Mutating an antibody Fv against acyl carrier protein

The target is acyl carrier protein from Myxococcia: MTDIKIKLAIEFSIAESDLEDGLAEYDELSVDSLIRQILDKSIAVDDIACTIVEGPNNLEEVDELRTASAAG

The starting Fv (heavy-chain residues prefixed H:, light-chain L:, target residues unprefixed, each chain numbered sequentially): VH: QVQLVQSGAEVKKPGASVKVSCKASGYTFTKRIIHWVRQAPGQGLEYMGWIRPKSGETNYAQKFQGRVTMTRDTSISTVYMEVRRLRSDDTAVYYCATRERSNYVWGQGTLVTVSS VL: DIVMTQSPSSLSASVGDRVTITCRASQNIYKDLHWYQHEPGKAPKLLIYAASNLKGGVTSRFSGSGSGTDFTLTISTLQPEDFATYYCLQSKSDPRTFGGGTKVDIK

Predicted complex (target, then binder):
Amino acid sequence: MTDIKIKLAIEFSIAESDLEDGLAEYDELSVDSLIRQILDKSIAVDDIACTIVEGPNNLEEVDELRTASAAG
Amino acid sequence: QVQLVQSGAEVKKPGASVKVSCKASGYTFTKRIIHWVRQAPGQGLEYMGWIRPKSGETNYAQKFQGRVTMTRDTSISTVYMEVRRLRSDDTAVYYCATRERSNYVWGQGTLVTVSS
Amino acid sequence: DIVMTQSPSSLSASVGDRVTITCRASQNIYKDLHWYQHEPGKAPKLLIYAASNLKGGVTSRFSGSGSGTDFTLTISTLQPEDFATYYCLQSKSDPRTFGGGTKVDIK
């Protein structure tokens, strides 16, 4: 029996303060690592790969977007 | 401003215990994990484990399981790390650390010397 | 525990040199690998997180690359303030684990 491969895309909006709290709660520095940690604990599947399709992957990228908007 | 202030240096004999404190300020104490890391003289950094101050949940590196206990007192925003049955190779500087946004804030370090 | 194998353990270099340090993980840690600079008596300083993200305020002479099990920290043009010990740290699994460190000394 060959492995079944599933690729899923998830889109959500989150307040910056909620993102900061979530990253701190799991002590993760990036969104994709945070989501992988949460999924690893919830799903009995080895080697879950997570990647960001669109949007910032960390708080420094969030800060860069805000700074670029303010300046420009 | 997030700060972690640790207790002072200690000298202990083999077989004794040491309890190092780490007092947090400048943030909501219960919202962030506190990590403990040590460095023996001439050696690299060694991760010891973490404590979640809200619940008291801990996770210890395998090397320290059974000899290390981490606790907290939320009323004074302080975590404690205790090493029992000290050996000479426990001589090290012990650090606590926590998150501040994208950064880590470290305590100043606590030298523990174990000598007969 | 995930073992992090860091090499070299020490090196001697001159100001202006390009320095490369590697870490290898005993299992896939995706990109959950971070690089720290450490001087004795001071707190460790985060340089690179998640393999390749330059921490804000850190000079762009530092860069990181890799994923999976093999990771590299590069200092493009070594400066006097860069003589220190460098550590990788994996955060994929508990407990977190450091590499053995790389001491960068002046030649």
């Amino acid at each position: 029996m060959t492995d079944i491969k599933i690729k899923l895309a998830i889109e959500f909006s989150i307040a910056e303060s909620d993102l900061e709290d979530g990253l701190a709660e799991y002590d993760e520095l990036s969104v994709d690592s945070l989501i992988r940690q949460i999924l690893d604990k919830s799903i009995a599947v080895d080697d879950i790969a997570c990647t960001i399709v669109e949007g910032p992957n960390n708080l420094e990228e969030v800060d860069e977007l805000r700074t670029a908007s303010a300046a420009g | 401003q997030v700060q972690l202030v640790q207790s002072g240096a200690e000298v202990k004999k083999p077989g004794a215990s040491v309890k190092v404190s780490c007092k947090a300020s400048g943030y909501t104490f219960t919202k962030r994990i506190i990590h403990w890391v040590r460095q023996a003289p001439g050696q690299g950094l060694e991760y010891m484990g973490w404590i979640r101050p809200k619940s008291g949940e801990t996770n210890y590196a395998q090397k320290f399981q059974g000899r290390v206990t981490m606790t907290r007192d939320t009323s004074i925003s302080t975590v404690y790390m205790e090493v029992r049955r000290l050996r000479s190779d426990d001589t090290a500087v012990y650090y606590c650390a926590t998150r501040e946004r994208s950064n880590y804030v470290w305590g100043q370090g606590t030298l523990v010397t174990v000598s007969s | 525990d995930i073992v992090m194998t860091q090499s070299p353990s020490s090196l001697s270099a001159s100001v202006g040199d390009r320095v490369t340090i590697t870490c290898r993980a005993s299992q896939n840690i995706y990109k959950d690998l971070h690089w720290y600079q450490h001087e004795p008596g001071k707190a460790p300083k985060l340089l690179i997180y998640a393999a390749s993200n330059l921490k804000g305020g850190v000079t762009s002479r530092f860069s990181g690359s890799g994923s999976g099990t093999d990771f590299t920290l590069t200092i493009s043009t070594l400066q006097p303030e860069d003589f220190a010990t460098y550590y990788c740290l994996q955060s994929k699994s508990d407990p977190r684990t450091f590499g053995g460190g790389t001491k960068v000394d002046i030649k």

Every structure and outcome here is a model's prediction, not an experimental measurement.

1. True or false: relative to the starting design, L:L54Y in CDR-L2 would favor binding? Prediction: False; binding is about the same. Leucine and tyrosine both only graze E60, so the ring seems to have little to engage. The starting design stays.

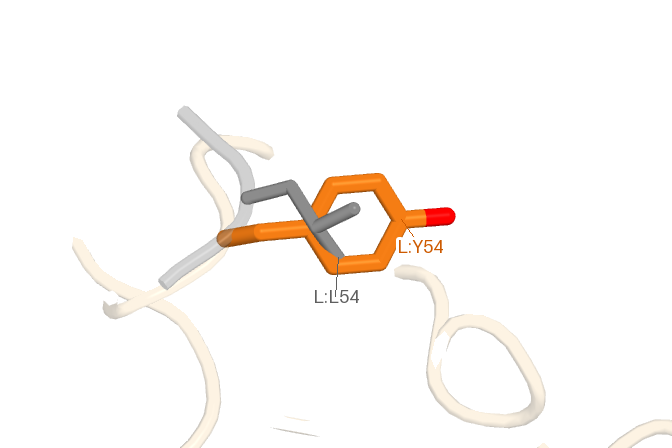
L:L54Y, with the old side chain gray and the new one orange; target residues, otherwise blue, are too distant to appear. The close-ups each come from a single predicted structure, whose polar contacts are dashed; the discussion ignores those that don't recur across predictions.

2. Is L:Y30F in CDR-L1 enhancing, neutral or detrimental for affinity? Prediction: Strongly enhancing. Tyrosine rests against R36 and hydrogen-bonds to D47. Phenylalanine gives up that bond but lies against R36, D47 and A49, while L:K92 gains a salt bridge to D47. Removing the hydroxyl may let the ring settle onto this target loop and free D47 for a charged partner. The mutation is kept.

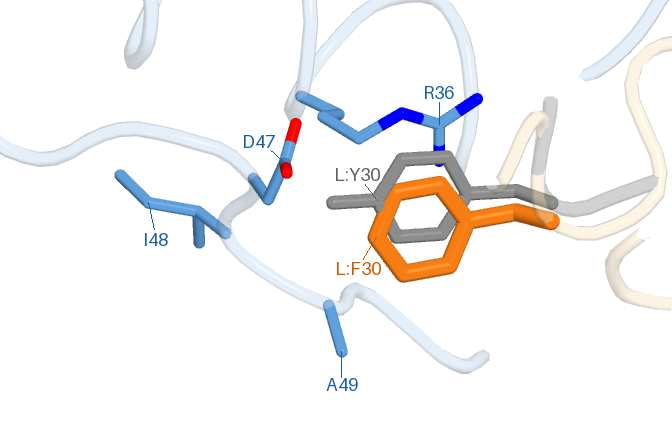
L:Y30F beside target R36, D47, I48 and A49.

3. Does H:R101F in CDR-H3 make the antibody bind better? Prediction: No, it binds far worse. Arginine forms salt bridges with E16, E20 and D63, whereas phenylalanine retains only the contact with L59. A bulky, nonpolar ring probably suits this acidic patch poorly. Arginine stays.

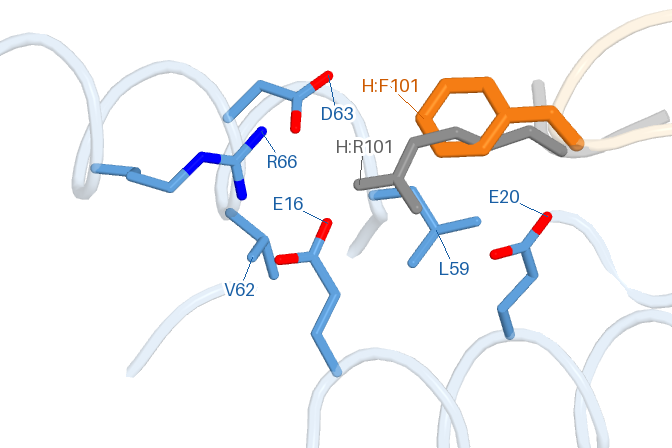
H:R101F with target E16, E20, L59, D63 and R66.

4. Does H:S102Q in CDR-H3 help, hurt or make no difference? Prediction: It helps. Serine sits against E60. Glutamine keeps that contact, adds L59 and hydrogen-bonds to the backbones of L29 and L59, while H:R99 gains a bond to the L23 backbone. The longer side chain appears to bridge two stretches of the target. It is carried forward.

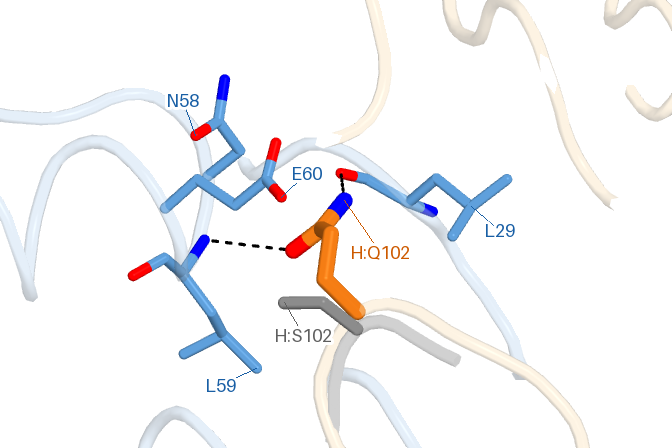
H:S102Q among target L29, N58, L59 and E60.

5. How would you describe the impact of H:Q102N on binding? Prediction: Negative, most likely. Asparagine still meets E60 but loses both backbone hydrogen bonds and the L59 contact. It offers the same amide on a side chain one carbon shorter, which suggests that reach matters. Glutamine stays.

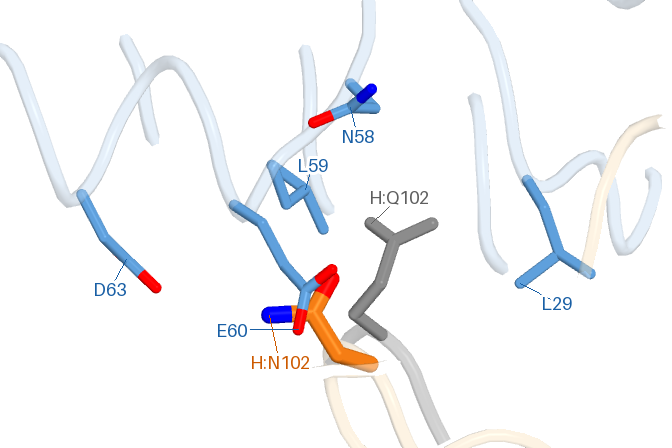
H:Q102N near target L29, L59 and E60.

6. True or false: relative to the best design so far, H:I33W in CDR-H1 would favor binding? Prediction: False; binding is essentially unaffected. Isoleucine skims A24, E25 and D27. Tryptophan hydrogen-bonds to the E25 backbone and leans on Y26 and D27, and H:R52 gains a salt bridge to E25. However, H:K31, H:H35 and H:R99 each lose some packing, perhaps cancelling the gains. The mutation is not adopted in this round.

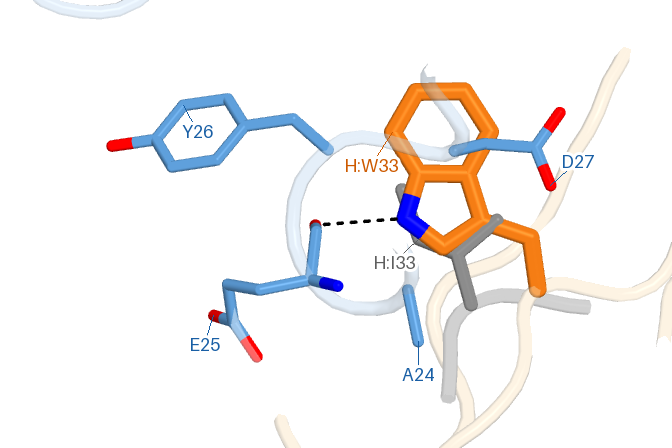
H:I33W beside target A24, E25, Y26 and D27.

7. Would you classify the framework mutation L:Y49T as enhancing, neutral or detrimental? Prediction: Detrimental. Tyrosine lies against L29, N58 and E60, hydrogen-bonding to the latter two. Threonine touches only L29, apparently too short to deliver its hydroxyl to the same partners. Tyrosine is retained.

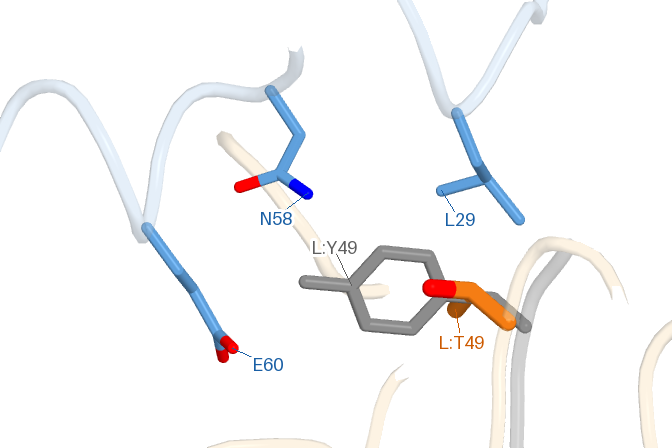
L:Y49T with target L29, N58 and E60.

8. Do H:R99E and H:R101K, both in CDR-H3, together improve binding? Prediction: No, binding is far worse. H:R99 normally pairs with D27, and H:R101 with E16, E20 and D63. The mutant cannot be placed reliably on the target, so its contacts are unknown. Repulsion between the new glutamate and D27 is plausible, but the two effects cannot be separated. Neither mutation is kept.

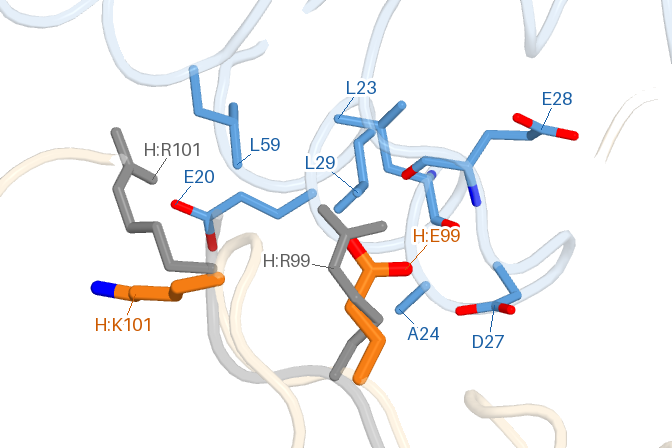
H:R99E and H:R101K with target E20, L23, D27, E28 and L59.

9. How does H:R99G rate: helps, hurts or neutral? Prediction: It hurts badly. Besides its salt bridge to D27, arginine bonds to the L23 and E28 backbones and nestles against A24 and L29. Glycine scarcely reaches D27, and H:Q102 and H:Y104 lose contacts too, suggesting that arginine also steadies its neighbors. It stays.

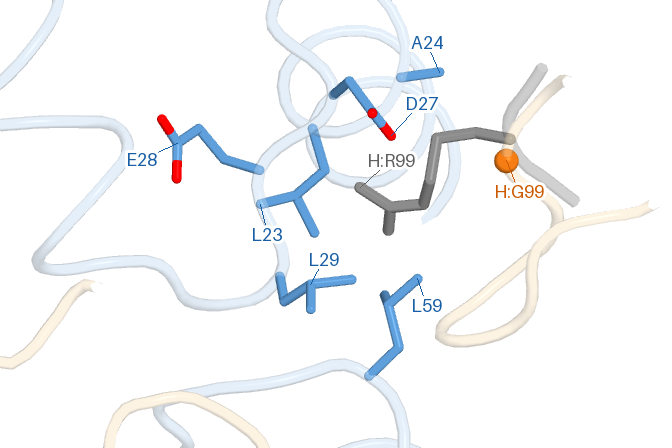
H:R99G among target L23, A24, D27, E28 and L29.

10. What impact does H:R101S have on binding? Prediction: Negligible, most likely. Serine abandons the salt bridges to E16, E20 and D63 and merely brushes E20 and L59. Those bridges may be worth little overall, since arginine also sits near the positive R66. The setback in round 3 therefore probably owes more to the added ring than to the lost charge. The best design so far is unchanged.

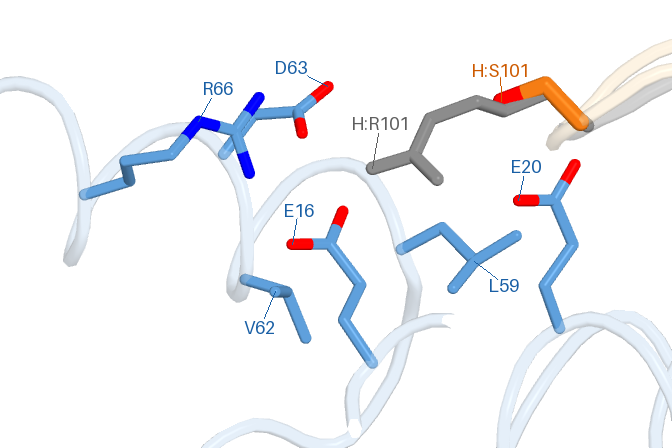
H:R101S with target E16, E20, L59, D63 and R66.

11. True or false: H:Q102S combined with L:K55A in CDR-L2 would favor binding? Prediction: False; the pair strongly disfavors it. Serine trades glutamine's backbone bonds for a hydrogen bond to E60, and alanine removes lysine's salt bridge to E60. Packing around L29 also thins. Undoing round 4 probably explains some of the loss, but the share due to L:K55A is not isolated. Both are dropped.

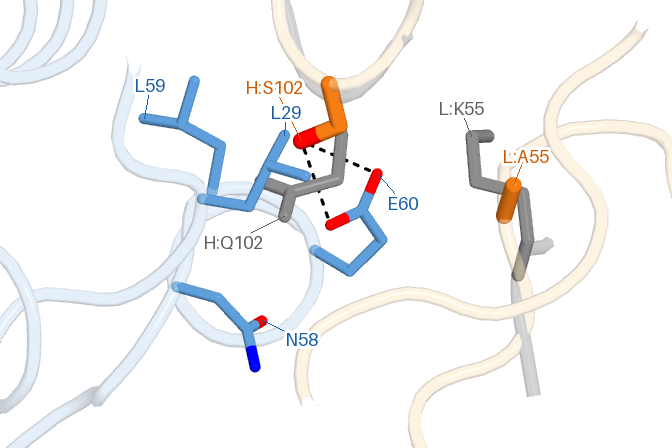
H:Q102S and L:K55A near target L29, N58, L59 and E60.

12. Is H:I33W together with L:S91A in CDR-L3 enhancing, neutral or detrimental? Prediction: Enhancing. Tryptophan again replaces isoleucine's glancing contacts with a bond to the E25 backbone and packing against Y26 and D27. Serine only grazes E28, and alanine only E28 and Q37. Since H:I33W alone is neutral, L:S91A seems to matter, by itself or jointly with tryptophan, though its contacts do not show why. Both are carried forward.

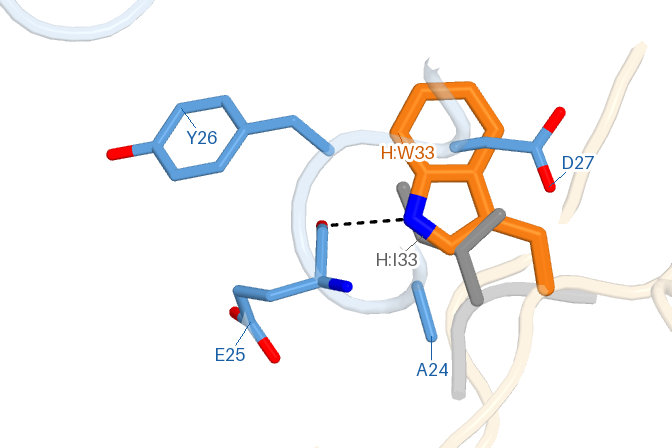
H:I33W with target A24, E25, Y26 and D27.

13. Do H:W33K and L:F30R make the antibody bind better? Prediction: No, it binds much worse. Lysine touches E25 and Y26 but lacks tryptophan's backbone bond. Arginine loses phenylalanine's contacts with D47, I48 and A49 and brings a positive charge close to R36. Either could be responsible, and neither forms a salt bridge despite the target's many acids. Both aromatics stay.

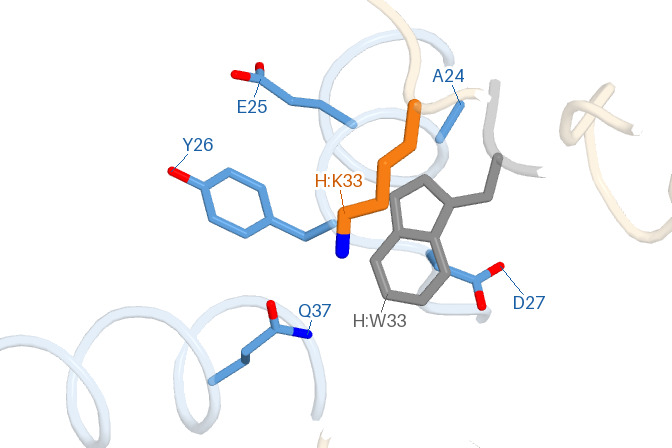
H:W33K beside target A24, E25, Y26 and D27.

14. Does H:Y104W in CDR-H3, paired with L:G56S in CDR-L2, help, hurt or do neither? Prediction: It hurts. Tyrosine hydrogen-bonds to D27 and presses against D27 and L29, whereas tryptophan finds no lasting contact. Serine keeps glycine's backbone bond to E60 and adds one from its side chain. The larger ring looks the likelier cause, though neither mutation is tested alone. The pair is discarded.

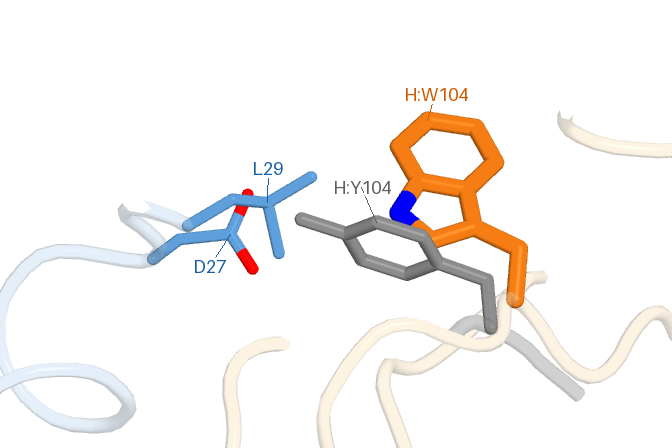
H:Y104W with target D27 and L29.

15. How does H:Y104K affect binding? Prediction: Very negatively, most likely. Lysine forms a salt bridge with D27 but gives up tyrosine's packing against D27 and L29, and H:R52 loses its bond to the E25 backbone. Charge pairing apparently cannot replace the ring's fit. Tyrosine remains.

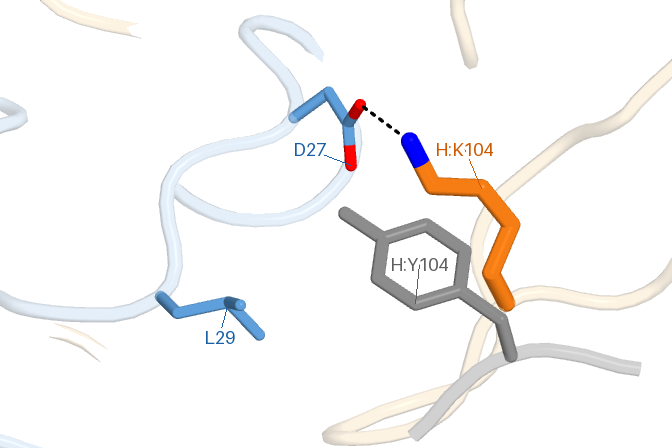
H:Y104K beside target D27 and L29.

The best design overall comes from round 12, carries L:Y30F, H:S102Q, H:I33W and L:S91A, and is predicted to bind far better than the start, with a confidently modelled interface: VH: QVQLVQSGAEVKKPGASVKVSCKASGYTFTKRWIHWVRQAPGQGLEYMGWIRPKSGETNYAQKFQGRVTMTRDTSISTVYMEVRRLRSDDTAVYYCATRERQNYVWGQGTLVTVSS VL: DIVMTQSPSSLSASVGDRVTITCRASQNIFKDLHWYQHEPGKAPKLLIYAASNLKGGVTSRFSGSGSGTDFTLTISTLQPEDFATYYCLQAKSDPRTFGGGTKVDIK

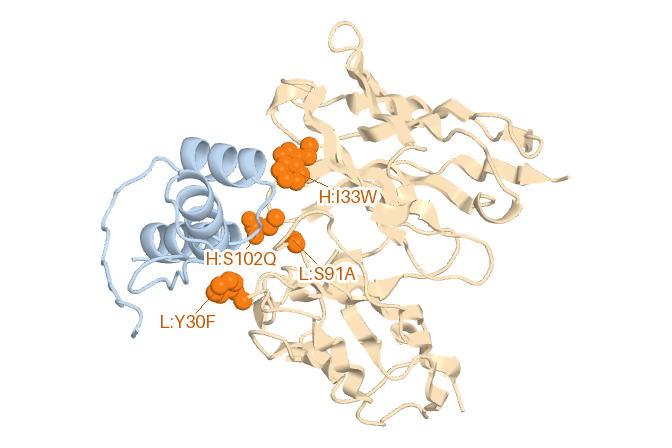
The final complex, with the target pale blue, the binder pale orange and side chains that differ from the start as orange spheres.

What does this target want from a binder? The predictions favor surrounding its D27–L29 loop with arginine at H:99 and tyrosine at H:104, alongside the untested H:H35 and L:R96. Around N58–E60, they favor side chains long enough to reach their polar partners: glutamine at H:102, tyrosine at L:49 and probably lysine at L:55. They prefer phenylalanine at L:30, against R36 and D47–A49, and tryptophan at H:33 when paired with alanine at L:91.

H:101 accepts arginine or serine, but the predictions argue against phenylalanine there. They also disfavor shortening H:99, H:102 or L:49, and trading well-seated aromatic rings for positive charges simply because the target is acidic.